Review of a minibinder against a bacterial SUF system NifU family Fe-S cluster assembly protein

Target sequence: MLDDLYRELILDHYRSPRGAAPLERTDRRAEGQNPLCGDECTVSLRLDGEKVLQVGFRGRGCSISVASGSMMAGEIEGLSLAEVRRLEASVKSMLQGKGRDPSLDLGDLEALEGVARFPVRVKCALLPWTTLLEALSRKDPAGERARVTTEQAGHGPGGAAGGGGGGI

Starting binder, 64 residues: RRSERERRERRKWLEWFMRKFAESGGEDPAVIEFALDHLQQMAEEDGDPEAREFYEELKRKRAQ

Computed backbone of the complex, before any changes:
Amino acid sequence: MLDDLYRELILDHYRSPRGAAPLERTDRRAEGQNPLCGDECTVSLRLDGEKVLQVGFRGRGCSISVASGSMMAGEIEGLSLAEVRRLEASVKSMLQGKGRDPSLDLGDLEALEGVARFPVRVKCALLPWTTLLEALSRKDPAGERARVTTEQAGHGPGGAAGGGGGGI
Amino acid sequence: RRSERERRERRKWLEWFMRKFAESGGEDPAVIEFALDHLQQMAEEDGDPEAREFYEELKRKRAQ
Repeated sequence: MLDDLYRELILDHYRSPRGAAPLERTDRRAEGQNPLCGDECTVSLRLDGEKVLQVGFRGRGCSISVASGSMMAGEIEGLSLAEVRRLEASVKSMLQGKGRDPSLDLGDLEALEGVARFPVRVKCALLPWTTLLEALSRKDPAGERARVTTEQAGHGPGGAAGGGGGGI
Repeated sequence: RRSERERRERRKWLEWFMRKFAESGGEDPAVIEFALDHLQQMAEEDGDPEAREFYEELKRKRAQ
């Protein structure tokens, strides 16, 4: 009975994904791909200092990655970045079978514990979270705008790179 | 053993999908797509004949 409630919750998030609305402004963004199942997603964040104001999630692929990203968007909106990182660590630990932080309310994300028993599905469920961490680690480099205008040529770390994690 | 737990959990998912499919009269596209995503491994790799039969039925419904 409880497991069926979790399956219903996953279906709800797949059918009616959260985080689909356009962001007023994007402060962080990353794209992720799982080569095992071909899943793709984009995570976008609007921040106010250390606080997540809006979350954009767009997933293409399996239902588990879409549901996980929807749950993520619903749970991290309004949190500080420190809280987001604690939540991610607990979700990752749960999906890897190592337990979860009992002090954190995972909300809808508890439903993903049942999916963790399928190793292939664990990677699907983690993809939005891996992409979230990548978005948080990127900076909006002040000088990088010129670099991306007409070409995607890589640049070396030469004299121009600002480097370093985002303002976390 | 993890293999045994995984097999039992896959069976529970199969049974749940079959109930959801029946409840919608086979007409809910979200249930069909969700089930196809989740059951492919059971149908193709585990050799579960009930999962294979249901998976093929789901593919036929999607093609309609």

The site on this NifU family protein is mostly helical. It offers nonpolar surface at Ile10, Leu11, Tyr14 and the loop residue Phe118, alongside the charged Asp3, Asp4, Arg7, Glu8, Arg15, Arg117 and Arg121. The starting binder meets it with two helices. The first presents Trp13 and Trp16 among several salt bridges, and the second presents Phe34 and Asp37, the latter reaching target Cys62 and Ser63.

All structures and outcomes here are computed predictions, and none is an experimental measurement. Each candidate makes a substitution in the parent sequence, meaning the best binder so far.

Candidate 1. Carrying arginine 5 to methionine, the binder is about unchanged in predicted binding. Either side chain, on the first helix, only grazes target Arg117, so its charge probably matters little. The parent sequence keeps Arg5.

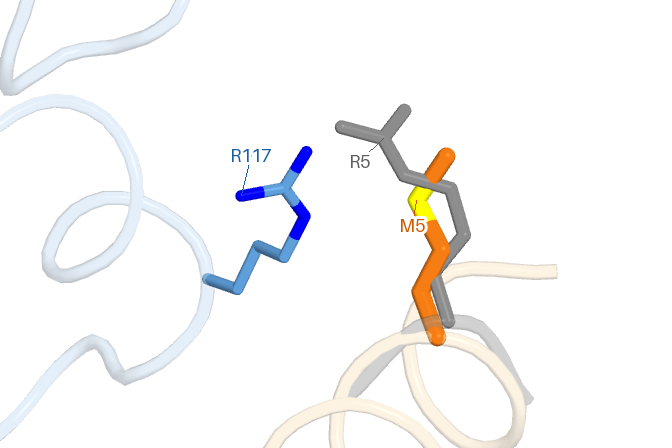
Arginine 5 to methionine beside target Arg117, with the old side chain gray, the new one orange and target residues blue. Dashes in these pictures mark polar contacts in a single prediction; only those that persist from model to model count as bonds in the text.

Candidate 2. The computed outcome of lysine 20 to glutamate is a greatly destabilized complex. Binder Lys20, on the first helix, lies against target Glu8 and forms a salt bridge with it. The variant cannot be placed reliably, so its contacts are unknown, but replacing an attractive pair with two negative charges is a likely cause. Lys20 stays.

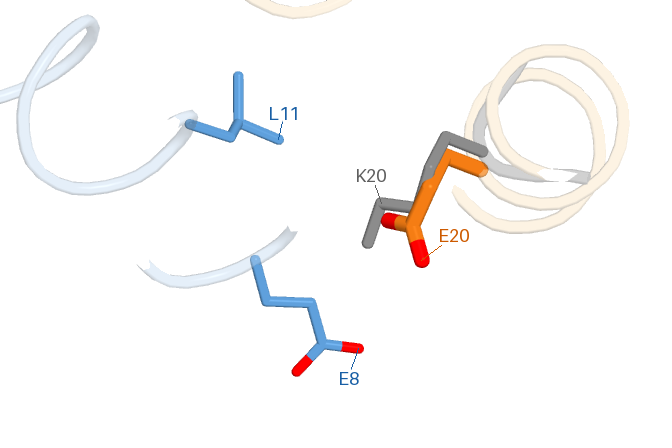
Lysine 20 to glutamate, with target Glu8 and Leu11.

Candidate 3. The glutamate 9 to phenylalanine substitution compromises predicted affinity. From the first helix, binder Glu9 pairs with target Arg7 and rests against Arg117 and Phe118, though it also sits near the like-charged Asp3. Phenylalanine retains only the Phe118 contact. An aromatic ring seems a poor exchange for an acid near two arginines, and it is not adopted.

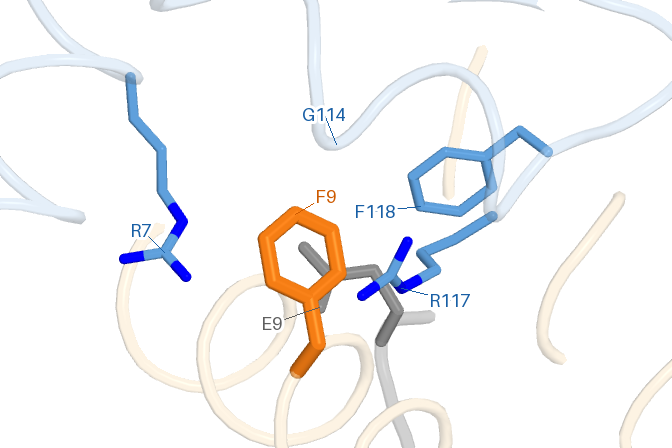
Glutamate 9 to phenylalanine, with target Arg7, Gly114, Arg117 and Phe118.

Candidate 4. Next to the parent sequence, the glutamate 9 to threonine variant is predicted to bind far worse. No dependable bound arrangement emerges. Like phenylalanine, threonine removes the negative charge, and its short, branched side chain also suits a helix less well, which may add to the cost. Glu9 stays.

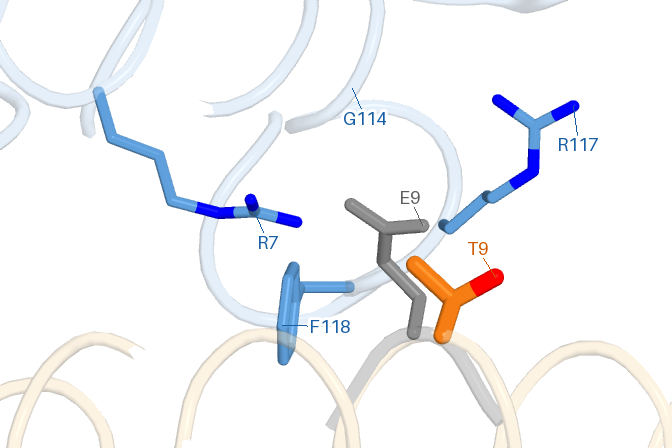
Glutamate 9 to threonine, with target Arg7, Gly114, Arg117 and Phe118.

Candidate 5. Carrying tryptophan 13 to leucine, the binder is impaired in modelled binding. Its Trp13, on the first helix, spans target Arg7, Ile10 and Phe118, whereas leucine reaches only Arg7. The binder shifts, bringing its Val31 against target Leu11, while its Glu9 loses target Arg7, Arg117 and Phe118. The broad indole ring appears to help seat the helix, and it is retained.

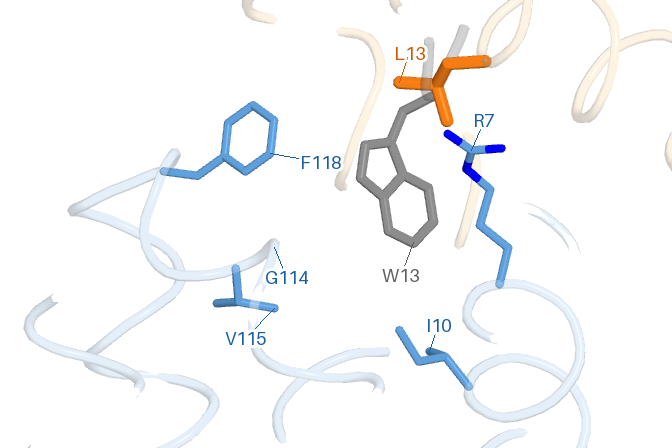
Tryptophan 13 to leucine, with target Arg7, Ile10 and Phe118.

Candidate 6. The predicted outcome of phenylalanine 34 to isoleucine is a far less stable complex. On the second helix, binder Phe34 nestles against target Ile10, Leu11, Tyr14 and Ser63. The variant has no trustworthy placement. Since isoleucine is also hydrophobic, its shorter reach and branching near the backbone are plausible causes. Phe34 stays.

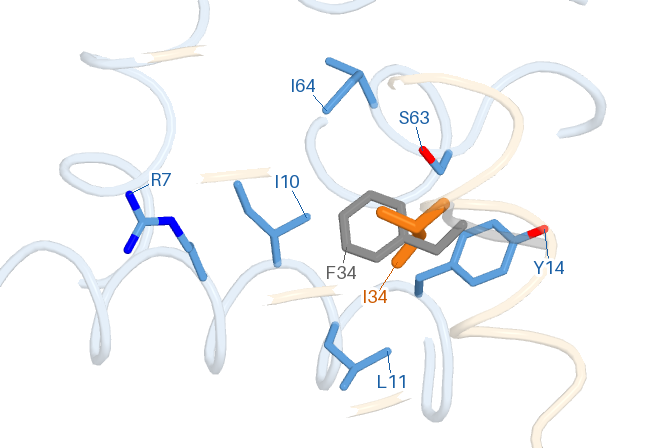
Phenylalanine 34 to isoleucine, with target Ile10, Leu11, Tyr14 and Ser63.

Candidate 7. The lysine 12 to glutamine substitution leaves predicted affinity about the same. This first-helix position gives up its salt bridge to target Asp3 and merely brushes Arg7. Binder Glu9 trades target Arg7 for Arg117 as its salt-bridge partner and moves off Asp3 and Phe118, while binder Val31 gains target Leu11. These changes may offset one another, or the lost bridge may contribute little. Lys12 remains.

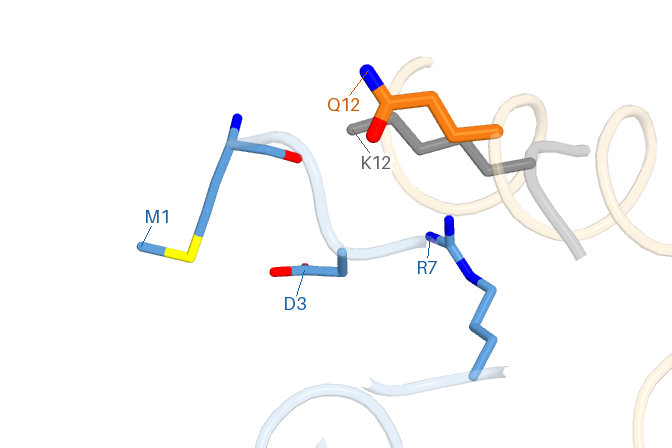
Lysine 12 to glutamine, with target Met1, Asp3 and Arg7.

Candidate 8. Next to the parent sequence, the alanine 22 to glutamate variant is predicted to bind better. Neither residue, on the first helix, makes a lasting contact with the target. Elsewhere, binder Arg10 gains packing and a hydrogen bond to the backbone at target Arg117, and binder Trp13 exchanges target Ile10 for Gly114. Binder Glu9 loses its bridge to target Arg7 and its contact with Phe118, so that bridge alone is unlikely to explain candidates 3 and 4. The new hydrogen bond may help, but the contacts do not show how Glu22 brings it about. This candidate becomes the parent sequence.

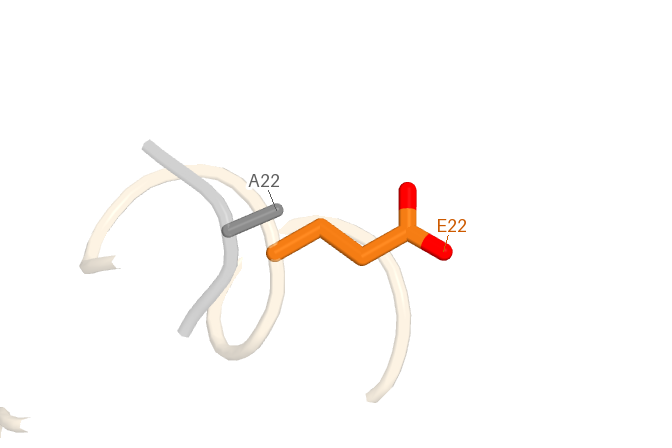
Alanine 22 to glutamate, with no target residue near enough to draw.

Candidate 9. Carrying glutamate 33 to threonine, the binder is expected to bind more weakly than the new parent sequence. Both residues lie against target Tyr14 from the second helix, so the contacts leave the loss unexplained. Charge or helix stability may be involved. Glu33 stays.

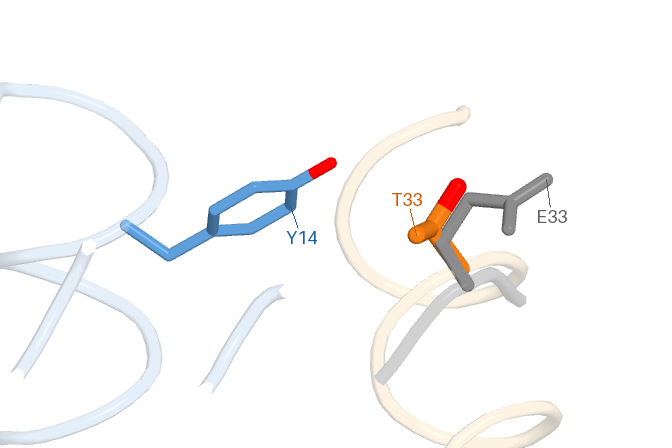
Glutamate 33 to threonine, with target Tyr14.

Candidate 10. The computed outcome of phenylalanine 34 to isoleucine, now alongside Glu22, is again a greatly destabilized complex. In this parent sequence Phe34 touches target Ile10, Leu11 and Ser63, and the variant again finds no reliable position. The repeat suggests a local problem of shape that Glu22 cannot offset. Phe34 is kept.

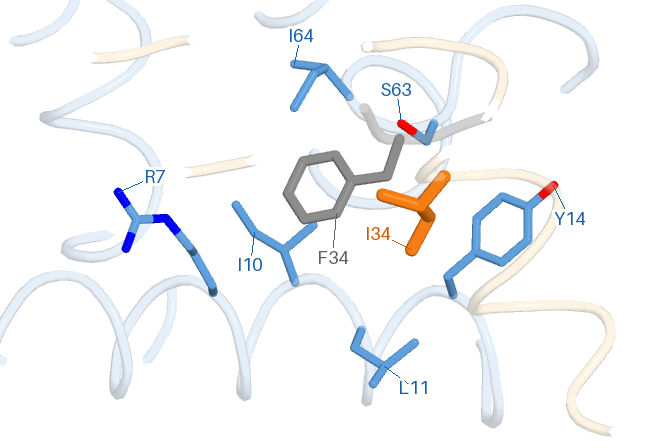
Phenylalanine 34 to isoleucine, with target Ile10, Leu11, Ser63 and Ile64.

Candidate 11. The glutamine 41 to glutamate substitution boosts predicted affinity. Binder Gln41, on the second helix, leans on target Phe118. Glutamate preserves that contact, adds one with target Val120 and hydrogen-bonds to the Val120 backbone. A carboxylate is a strong acceptor for a backbone NH, which probably explains the gain at nearly constant size, and nearby target Arg121 may also favor the charge. Glu41 joins Glu22 in the parent sequence.

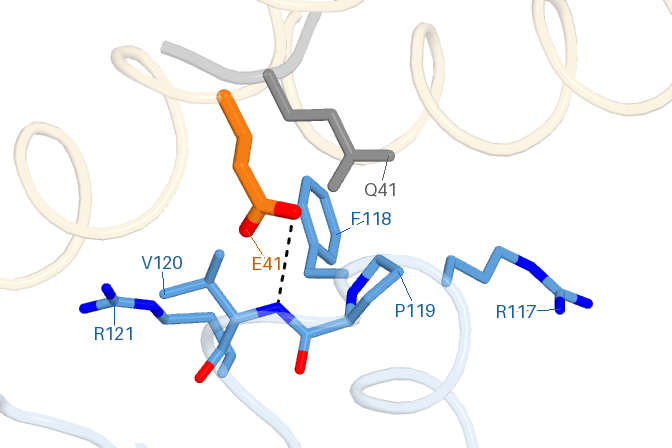
Glutamine 41 to glutamate, with target Phe118, Val120 and Arg121.

Candidate 12. Next to the parent sequence, the tryptophan 13 to tyrosine variant is predicted to bind worse. Tyrosine still meets target Arg7, Gly114 and Phe118 and even hydrogen-bonds to the Gly114 backbone, although binder Lys20 loses its packing against target Glu8. Taken with leucine, this suggests that tryptophan's larger surface is worth more than an extra polar bond. Trp13 stays.

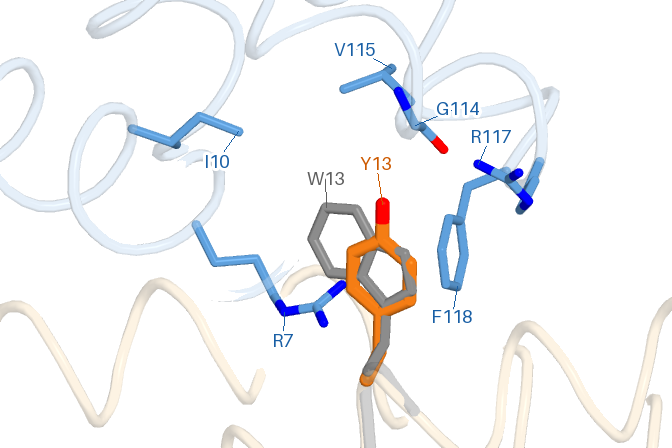
Tryptophan 13 to tyrosine, with target Arg7, Gly114 and Phe118.

Candidate 13. Carrying phenylalanine 34 to methionine, the binder is essentially unchanged in modelled binding. Methionine covers the same target residues, Ile10, Leu11 and Ser63, while the salt bridge to target Arg121 passes from binder Asp37 to Glu41. A long, flexible nonpolar chain apparently fits where isoleucine does not, so a ring seems optional. The parent sequence keeps Phe34.

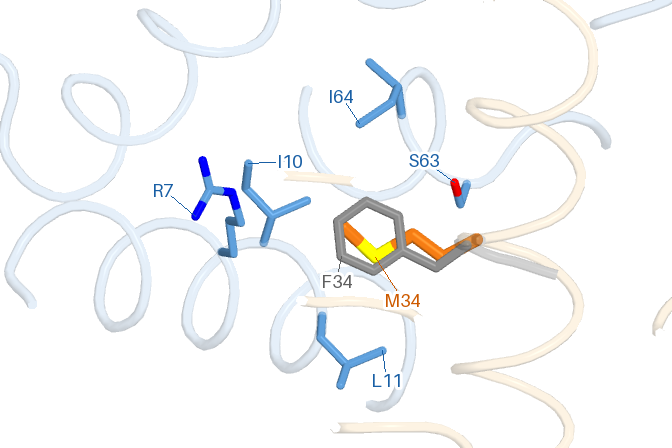
Phenylalanine 34 to methionine, with target Ile10, Leu11 and Ser63.

Candidate 14. The predicted outcome of glutamate 41 to serine is a much weaker complex. Serine scarcely reaches target Phe118 and loses both the packing and the hydrogen bond at Val120. Binder Asp37 also loses its bridge to target Arg121. Read with candidate 11, this suggests that both length and charge count here. Glu41 remains.

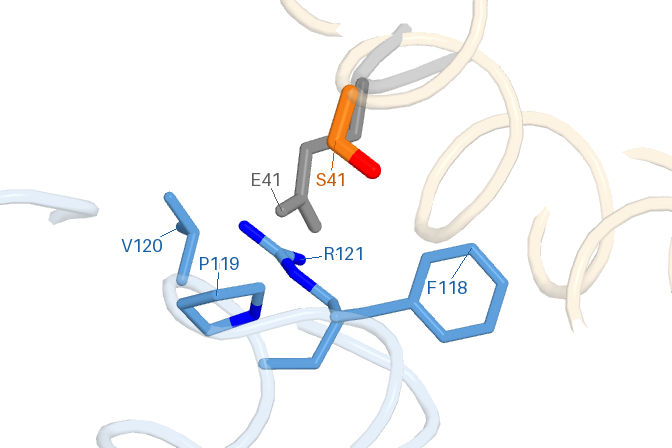
Glutamate 41 to serine, with target Phe118, Val120 and Arg121.

Candidate 15. The glutamate 33 to tryptophan substitution severely compromises predicted affinity. Tryptophan still rests on target Tyr14, so the contacts again offer no explanation. A small and a large replacement both fare worse, and both remove the negative charge, which may be the common cause. Glu33 stays.

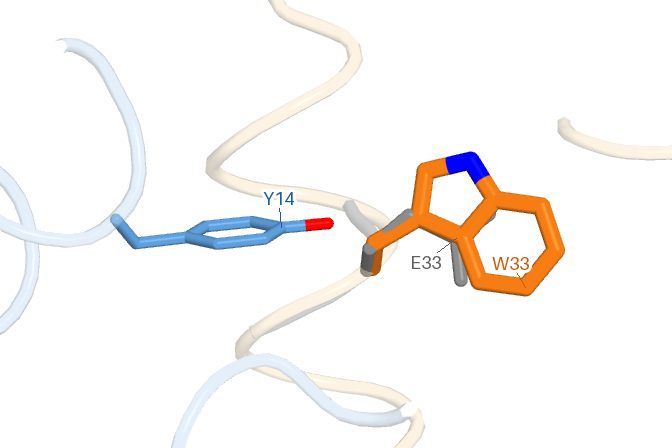
Glutamate 33 to tryptophan, with target Tyr14.

Candidate 16. Next to the parent sequence, the tryptophan 16 to tyrosine variant is predicted to bind about equally well. Binder Trp16, on the first helix, lies across target Asp4, Arg7, Glu8 and Leu11. Tyrosine keeps the first three and gives up Leu11, but adds a hydrogen bond to Glu8, which may compensate on this largely polar patch. Trp16 is retained.

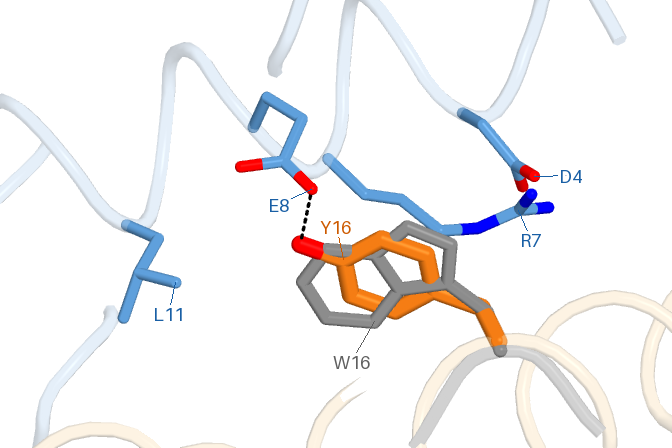
Tryptophan 16 to tyrosine, with target Asp4, Arg7, Glu8 and Leu11.

The best design overall is candidate 11, which carries alanine 22 to glutamate and glutamine 41 to glutamate. It is predicted to bind far better than the starting binder, and its interface is modelled with confidence.

Final sequence: RRSERERRERRKWLEWFMRKFEESGGEDPAVIEFALDHLQEMAEEDGDPEAREFYEELKRKRAQ

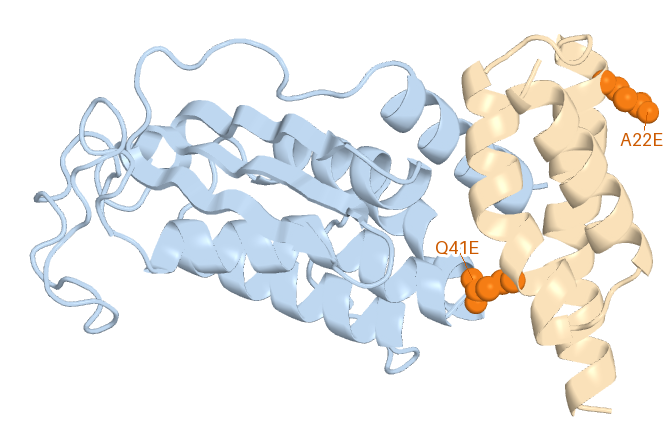
The whole final complex, with the target pale blue, the binder pale orange and the side chains that differ from the start as orange spheres.

The predictions favor a binder with large nonpolar anchors supported by well-placed charges. Position 13 prefers tryptophan against target Arg7 and Phe118. Position 34 accepts phenylalanine or methionine against target Ile10 and Leu11, and position 16 accepts tryptophan or tyrosine. The favored charges are lysine at 20 opposite target Glu8, glutamate at 41 reaching the backbone of target Val120, and glutamates at 9, 22 and 33, for less certain reasons. Binder Arg19, Asp28 and Asp37 pair with target Asp4, Arg15 and Arg121 respectively, though no candidate substitutes them. Positions 5 and 12 each tolerate the one neutral replacement tried. The predictions argue against an acid at 20, isoleucine at 34, a smaller side chain at 13, a short one at 41, and trading the glutamates at 9 or 33 for threonine or a large aromatic.